Mutating a minibinder against an Acinetobacter PglD domain protein

The target is a PglD N-terminal domain-containing protein from Acinetobacter, possibly just one domain of it. Its site consists mostly of loops that mix acidic and hydrophobic side chains, with a helix alongside.

Target sequence: MLNKPSLLILGAGGYGLAVAEAAELSGQWQEIMFADDRWPATQHVAEYNIVTNIANLNQLQNTQLQAIVAVGNNTLRQQWQQTLRALGIELTSVIHPKTVVSPTADIGLGVSVMAGCVISYKTVINDGVILNIGTLLDHDVVIEEFAHLSVGVKVAGGQTIAAHSFLEVGTCILH

Starting binder, 75 residues: SLAELLIKVYPRGPKDAKQLADAAEELVEIRERGEEPSPQAYARFRRGLRRVEDNPVAVEIAEEYLEERLAEAGR

This is the structural model for those sequences.
Amino acid sequence: MLNKPSLLILGAGGYGLAVAEAAELSGQWQEIMFADDRWPATQHVAEYNIVTNIANLNQLQNTQLQAIVAVGNNTLRQQWQQTLRALGIELTSVIHPKTVVSPTADIGLGVSVMAGCVISYKTVINDGVILNIGTLLDHDVVIEEFAHLSVGVKVAGGQTIAAHSFLEVGTCILH
Amino acid sequence: SLAELLIKVYPRGPKDAKQLADAAEELVEIRERGEEPSPQAYARFRRGLRRVEDNPVAVEIAEEYLEERLAEAGR
Repeated sequence: MLNKPSLLILGAGGYGLAVAEAAELSGQWQEIMFADDRWPATQHVAEYNIVTNIANLNQLQNTQLQAIVAVGNNTLRQQWQQTLRALGIELTSVIHPKTVVSPTADIGLGVSVMAGCVISYKTVINDGVILNIGTLLDHDVVIEEFAHLSVGVKVAGGQTIAAHSFLEVGTCILH
Repeated sequence: SLAELLIKVYPRGPKDAKQLADAAEELVEIRERGEEPSPQAYARFRRGLRRVEDNPVAVEIAEEYLEERLAEAGR
């Protein structure tokens, strides 16, 4: 409770709400709020406030704040993450508590890992990656930056998924 | 040290500068042992480069460090 940061989620769509739920269940943030380009015309999504749009991120005031980009488009997610870095806003990753993550896995920043994911021995996940519900990564996998692995993707051991890849629901990457 | 140099060149992100330096040194250390770095070790170096990519001088310093030290290690 004390000294927990607030979380700013960029993108108030369905995936943004799913990331907010994962963040709530993890218990790591004292407050969750959104940035979305529908602001100021839209100021709420579900029980959360939308407090700014992307263009006005520089006007956020003194907060103990961490941020993550939760839009499915890989190029846009990268651009918004670069904006956060340029503004000095601390990036974080959001990992659903109902996941199995090897202690040897190396997870970068701006990564979202949704319920049911397994990240196995020595797998590396680079920045801005989306691992959607039920994604299974075997040992020694590399997921390069801003790849998007959709629901139920399975990746065999030793495979590398290239930067900005989009793997559709249920894709299986074999040896 | 490479970390000190990169932090001076990229002062807005000293943690990112250090992570890049550490990743470059990891690659060199593996090669100095006579081994081939894993895809994971290369991926960590790419992570470091992307985190400082807004500063081409920082990128060049890290890449030149790796090139020079690997040439020495390769003999």

The binder meets the site mainly through its third helix, and this starting design is the first running best. Nothing here is measured in a lab: all structures and outcomes are computed.

1. In the binder's second helix, Asp16 forms a salt bridge with target Arg85. What happens to binding if we go with D16S? Prediction: it gets much weaker. Ser16 makes no lasting contact, and binder Arg51 stops packing against Arg85. The aspartate's negative charge probably helps those two arginines tolerate each other.

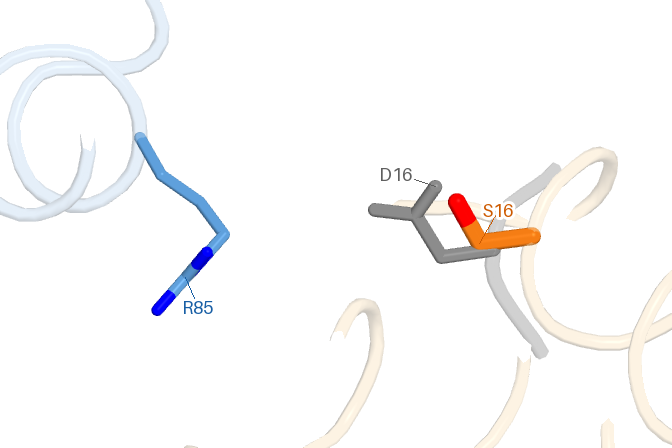
D16S beside target Arg85, with the old side chain gray, the new one orange and the target's residues blue. Throughout, dashed lines are the polar contacts of just the one model drawn; the discussion ignores those that don't recur across predictions.

2. Binder Arg47, in the third helix, forms a salt bridge with target Asp106 and hydrogen bonds to Asn126 and the backbone of Ile125. Is R47Q a good idea or a bad one for binding? Prediction: a bad one, as binding drops sharply. The mutant has no reliable docked position. Glutamine can donate hydrogen bonds, but likely lacks the reach and charge to serve all these partners.

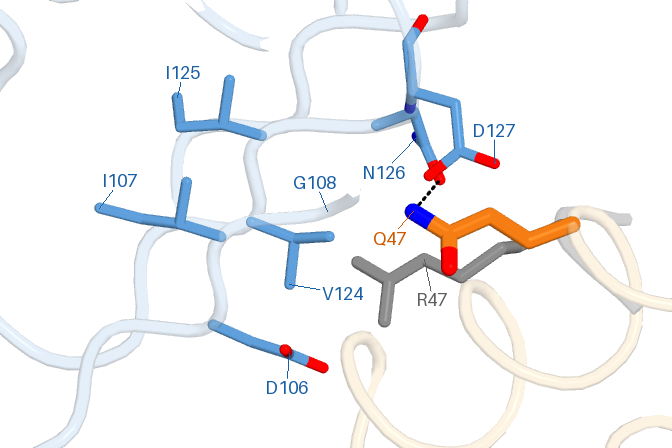
R47Q among target Asp106, Ile125 and Asn126.

3. Also in the third helix, Ala43 rests on target Val142 and hydrogen bonds through its backbone to Asn126. Binder Arg51 lies against target Arg85 and Leu109 and pairs with Asp127. Does A43S + R51M weaken or strengthen binding? Prediction: it weakens it greatly, leaving the binder's placement uncertain. Methionine would remove the repulsion from Arg85 but also the salt bridge, while serine puts a hydroxyl beside a hydrophobic valine. Either could be responsible.

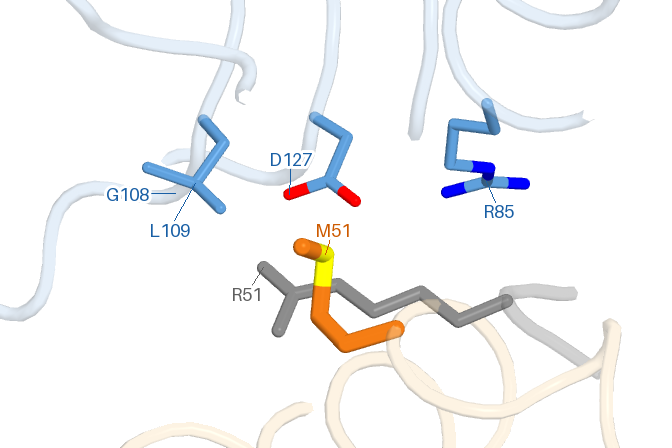
R51M near target Arg85, Leu109 and Asp127.

4. Binder Arg47 and Arg51 pair with target Asp106 and Asp127, respectively. Does R47Q + R51K reduce binding? Prediction: yes, severely, and no convincing complex emerges. Lysine preserves the charge at position 51, but R47Q alone already causes a large loss, so we learn little about the lysine.

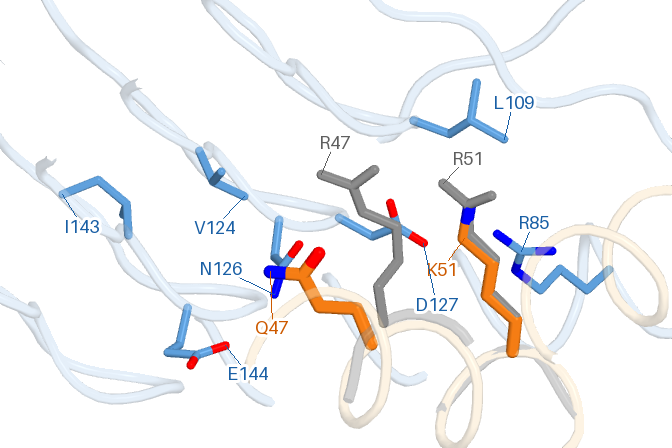
R47Q + R51K laid onto the earlier design's pose, near target Arg85, Asn126 and Asp127.

5. Neither Pro11, in a binder loop, nor Ile30, in the second helix, keeps contact with the target. What becomes of binding with P11E + I30A? Prediction: it gets weaker. The new residues make no lasting contact either, so the interface offers no explanation. Losing a rigid proline or a bulky isoleucine might loosen the binder's own fold.

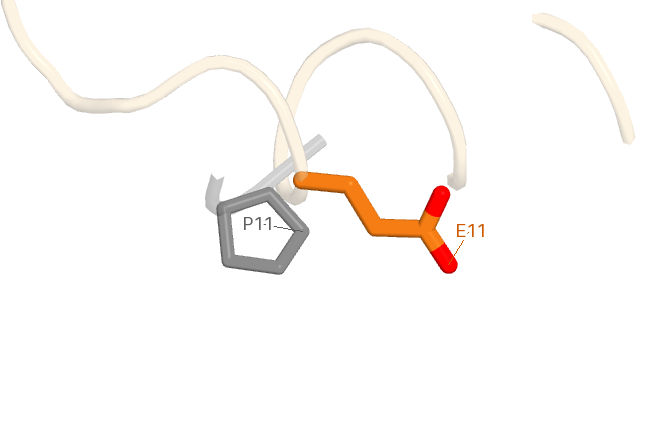
P11E, with no target residue close enough to draw.

6. Binder Pro39, in the third helix, only grazes target Val142, whereas Arg51 touches Arg85, Leu109 and Asp127. Is P39A + R51V a good idea or a bad one? Prediction: a bad one, with a steep fall in binding and no dependable pose. A short, uncharged valine cannot pair with Asp127, which is a plausible cause, although the proline's loss may contribute.

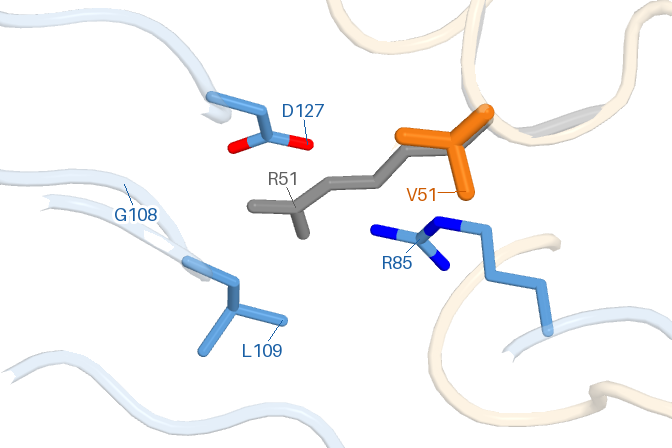
R51V laid onto the earlier design's pose, near target Arg85, Leu109 and Asp127.

7. Binder Arg47 offers its positive charge to target Asp106. Does R47D weaken or strengthen binding? Prediction: it weakens it drastically, and the docking becomes uncertain. Aspartate would face a like charge and has no side-chain hydrogen to donate. Since neutral glutamine also fares poorly, repulsion is probably only part of the story.

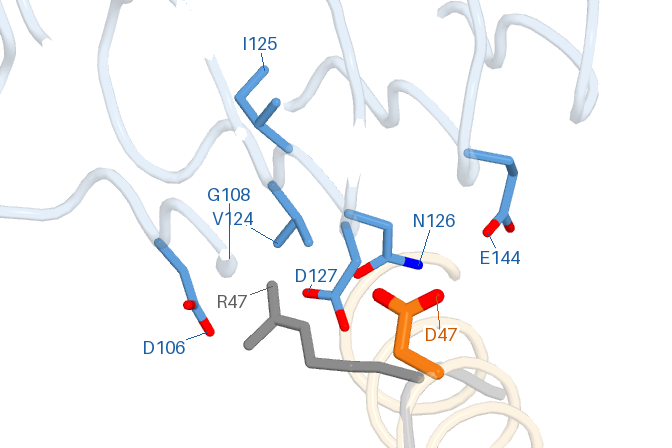
R47D laid onto the earlier design's pose, near target Asp106, Asn126 and Asp127.

8. Binder Arg12, in a loop, brushes target Ala86, and Arg44, in the third helix, makes another salt bridge to Asp106. Does R12T + R44Q reduce binding? Prediction: yes, by a wide margin. The mutant finds no well-defined position. Losing the charge that faces Asp106 seems the likelier cause, but the two mutations are not separated.

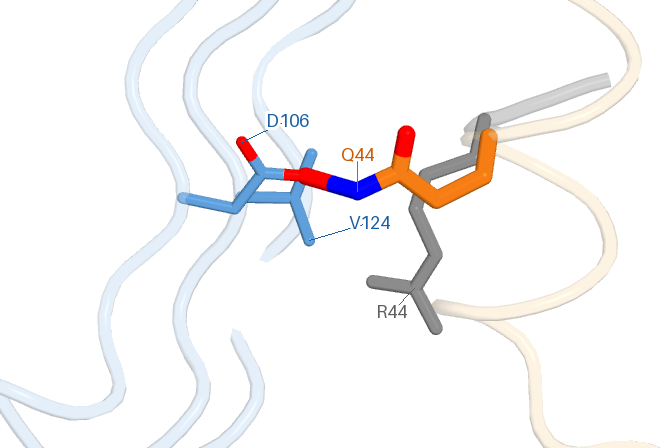
R44Q beside target Asp106 and Val124.

9. Binder Arg50, in the third helix, lies against target Glu145 and forms a salt bridge with it. What happens to binding if we choose R50S? Prediction: it improves. Ser50 hydrogen bonds to Glu145, and binder Arg12 gains a hydrogen bond to the backbone of target Ala86. A small polar residue may satisfy the glutamate while letting the binder settle more comfortably. This mutant becomes the running best, and R50S is carried forward.

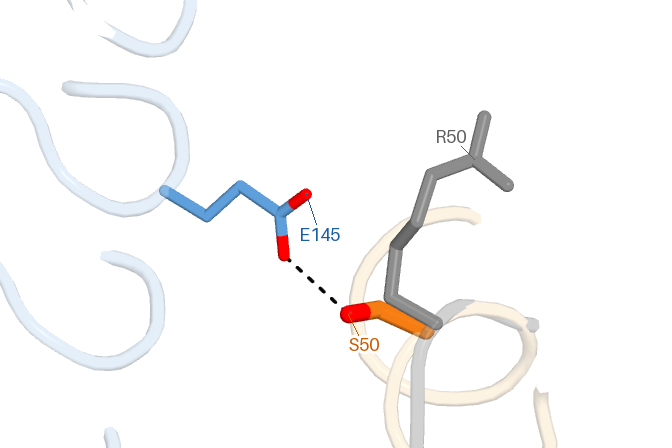
R50S beside target Glu145.

10. Binder Arg44 pairs with target Asp106, while its helix neighbor Arg46 packs against and pairs with Glu144. Is R44T + R46H a good idea or a bad one? Prediction: a bad one, as affinity falls a long way. Thr44 hardly reaches Asp106, and His46 keeps no contact. Binder Gln40 gains a hydrogen bond to target Asp140, apparently too little to replace the lost salt bridges.

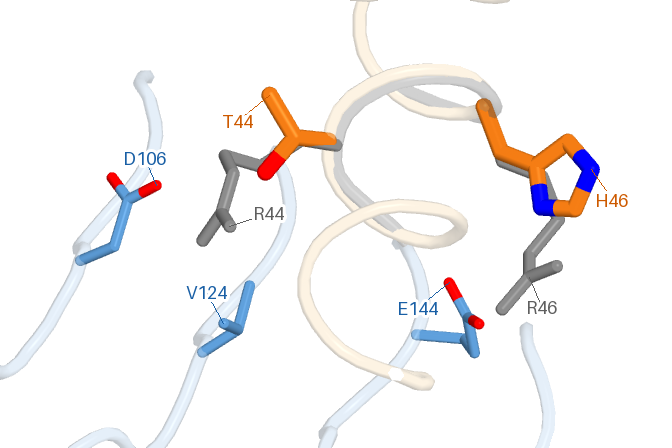
R44T + R46H near target Asp106, Val124 and Glu144.

11. In the running best, Arg47 hydrogen bonds to the backbone of target Asp106 as well as keeping its earlier contacts. Does R47Y weaken or strengthen binding? Prediction: it weakens it greatly, with no trustworthy pose. Tyrosine is long, but a rigid ring with one hydroxyl seems a poor substitute for arginine's charged array of hydrogen bond donors.

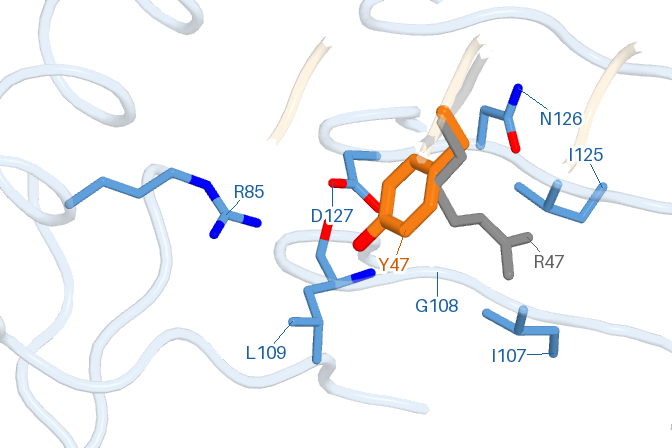
R47Y laid onto the earlier design's pose, near target Ile125, Asn126 and Asp127.

12. Binder Gln40, in the third helix, packs against target Val124, Asp140 and Val142 and hydrogen bonds to the Asp140 backbone. Binder Ser50 bonds to Glu145. Does Q40L + S50H reduce binding? Prediction: yes, heavily, and the binder's position is unresolved. Leucine might suit the valines but cannot make the hydrogen bond, and histidine returns bulk to position 50. Their effects cannot be told apart.

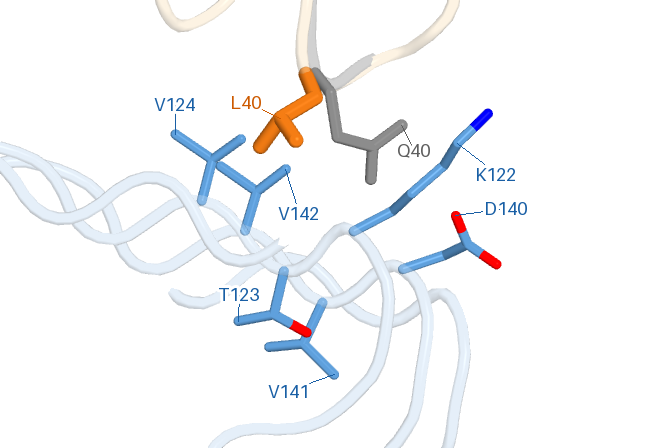
Q40L laid onto the earlier design's pose, near target Val124, Asp140 and Val142.

13. Binder Ala43 touches target Asn126 and Val142, and Arg46 pairs with Glu144. What happens to binding with A43S + R46A? Prediction: it gets far weaker. Ser43 hydrogen bonds to Asn126 but no longer packs on Val142, and Ala46 loses touch with the target. Binder Arg12 and Arg47 lose their bonds to the backbones of target Arg85 and Asp106, and Gln40 stops packing against Asp140. Such scattered losses suggest that the whole binder shifts.

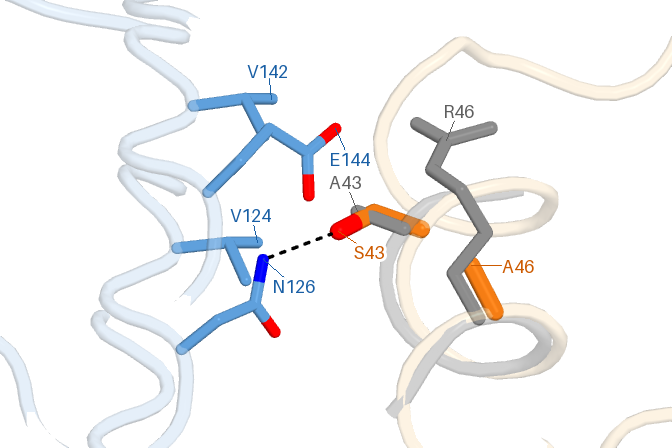
A43S + R46A near target Asn126, Val142 and Glu144.

14. Binder Arg47 ties together target Asp106, Ile125 and Asn126. Is R47H a good idea or a bad one? Prediction: a bad one, since binding plunges and no clear docking remains. Histidine is shorter and mostly uncharged at neutral pH, so it probably cannot span the same partners.

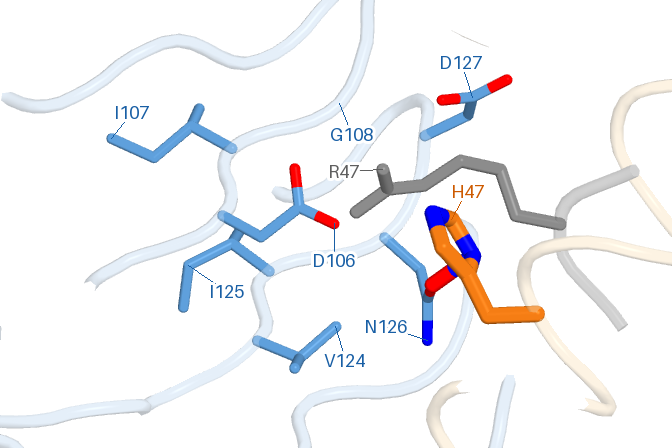
R47H among target Asp106, Ile125 and Asn126.

15. Binder Arg12 now hydrogen bonds to the backbones of target Arg85 and Ala86, while Arg47 holds its network around Asp106. Does R12I + R47F weaken or strengthen binding? Prediction: it weakens it severely, leaving no credible pose. Neither new side chain can hydrogen bond. Given the earlier mutants at position 47, phenylalanine could explain the loss by itself.

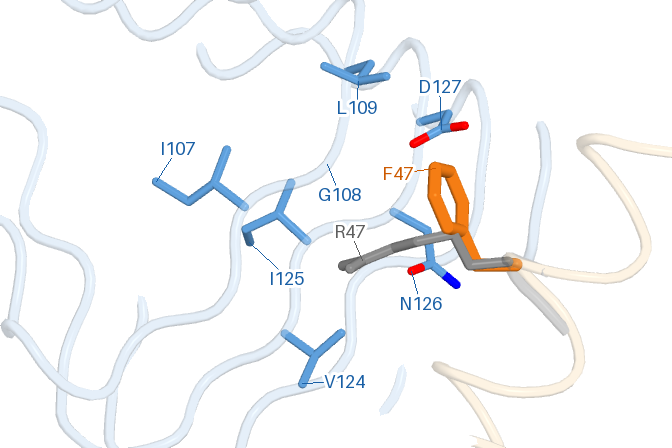
R47F laid onto the earlier design's pose, near target Val124, Ile125 and Asn126.

16. Binder Arg44 and Arg47 both form salt bridges with target Asp106. Does R44E + R47M reduce binding? Prediction: yes, greatly, and the mutant cannot be placed with confidence. Methionine has much of arginine's length without its charged tip, and glutamate would repel Asp106. Together they likely strip that aspartate of its partners.

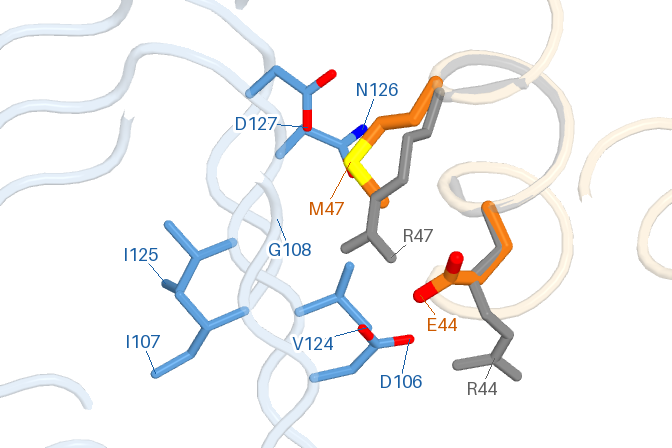
R44E + R47M laid onto the earlier design's pose, near target Asp106, Ile125 and Asn126.

17. Binder Leu5, in the first helix, and Leu27, in the second, make no lasting contact with the target. What happens to binding if we go with L5V + L27A? Prediction: it improves. Both new residues remain off the interface. Binder Gln40, however, now hydrogen bonds to the backbone of target Lys122 and the side chain of Asp140, giving up its bond to the Asp140 backbone and its packing on Asp140 and Val142. The smaller side chains may alter how the helices sit, but the contacts do not establish a cause, and neither mutation can take sole credit. Both are carried forward.

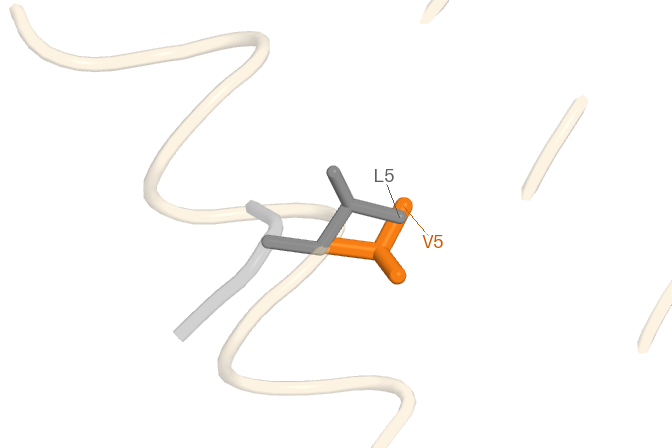
L5V, with no target residue close enough to draw.

The overall best design carries L5V + L27A + R50S. It has a confidently modelled interface and is predicted to bind far better than the starting design.

Final sequence: SLAEVLIKVYPRGPKDAKQLADAAEEAVEIRERGEEPSPQAYARFRRGLSRVEDNPVAVEIAEEYLEERLAEAGR

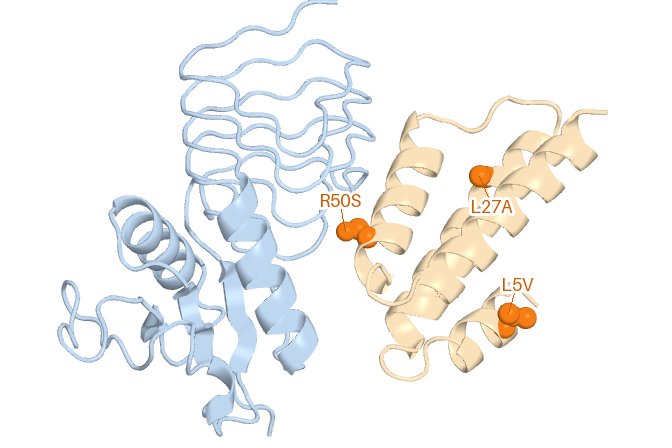
The whole final complex, with the target pale blue, the binder pale orange and the side chains that differ from the start as orange spheres.

What does this target want from a binder? The predictions favor a helix that presents arginines to its acidic loops. The clearest case is binder Arg47, which engages target Asp106, Ile125 and Asn126: every replacement tried, whether polar, acidic, aromatic or hydrophobic, sharply lowers predicted binding. Keeping binder Arg44 opposite Asp106, Arg46 opposite Glu144, and Arg51 against Asp127 and Leu109 also looks favorable, though these are only ever mutated in pairs. Yet not every acid needs an arginine, because opposite target Glu145 the predictions prefer a small serine at position 50.

Around this core, and again on the evidence of paired mutations, they favor a small nonpolar Ala43 against target Val142 and a hydrogen-bonding Gln40 near Lys122 and Asp140. At the target's helix, binder Arg12 bonds to the Arg85 backbone and Glu53 to Gln82. Asp16 also seems worth keeping, although its salt bridge is not among the final contacts. Away from the interface, the predictions favor Val5 with Ala27 and disfavor P11E + I30A. Above all, they advise against removing or reversing the positive charges that face target Asp106.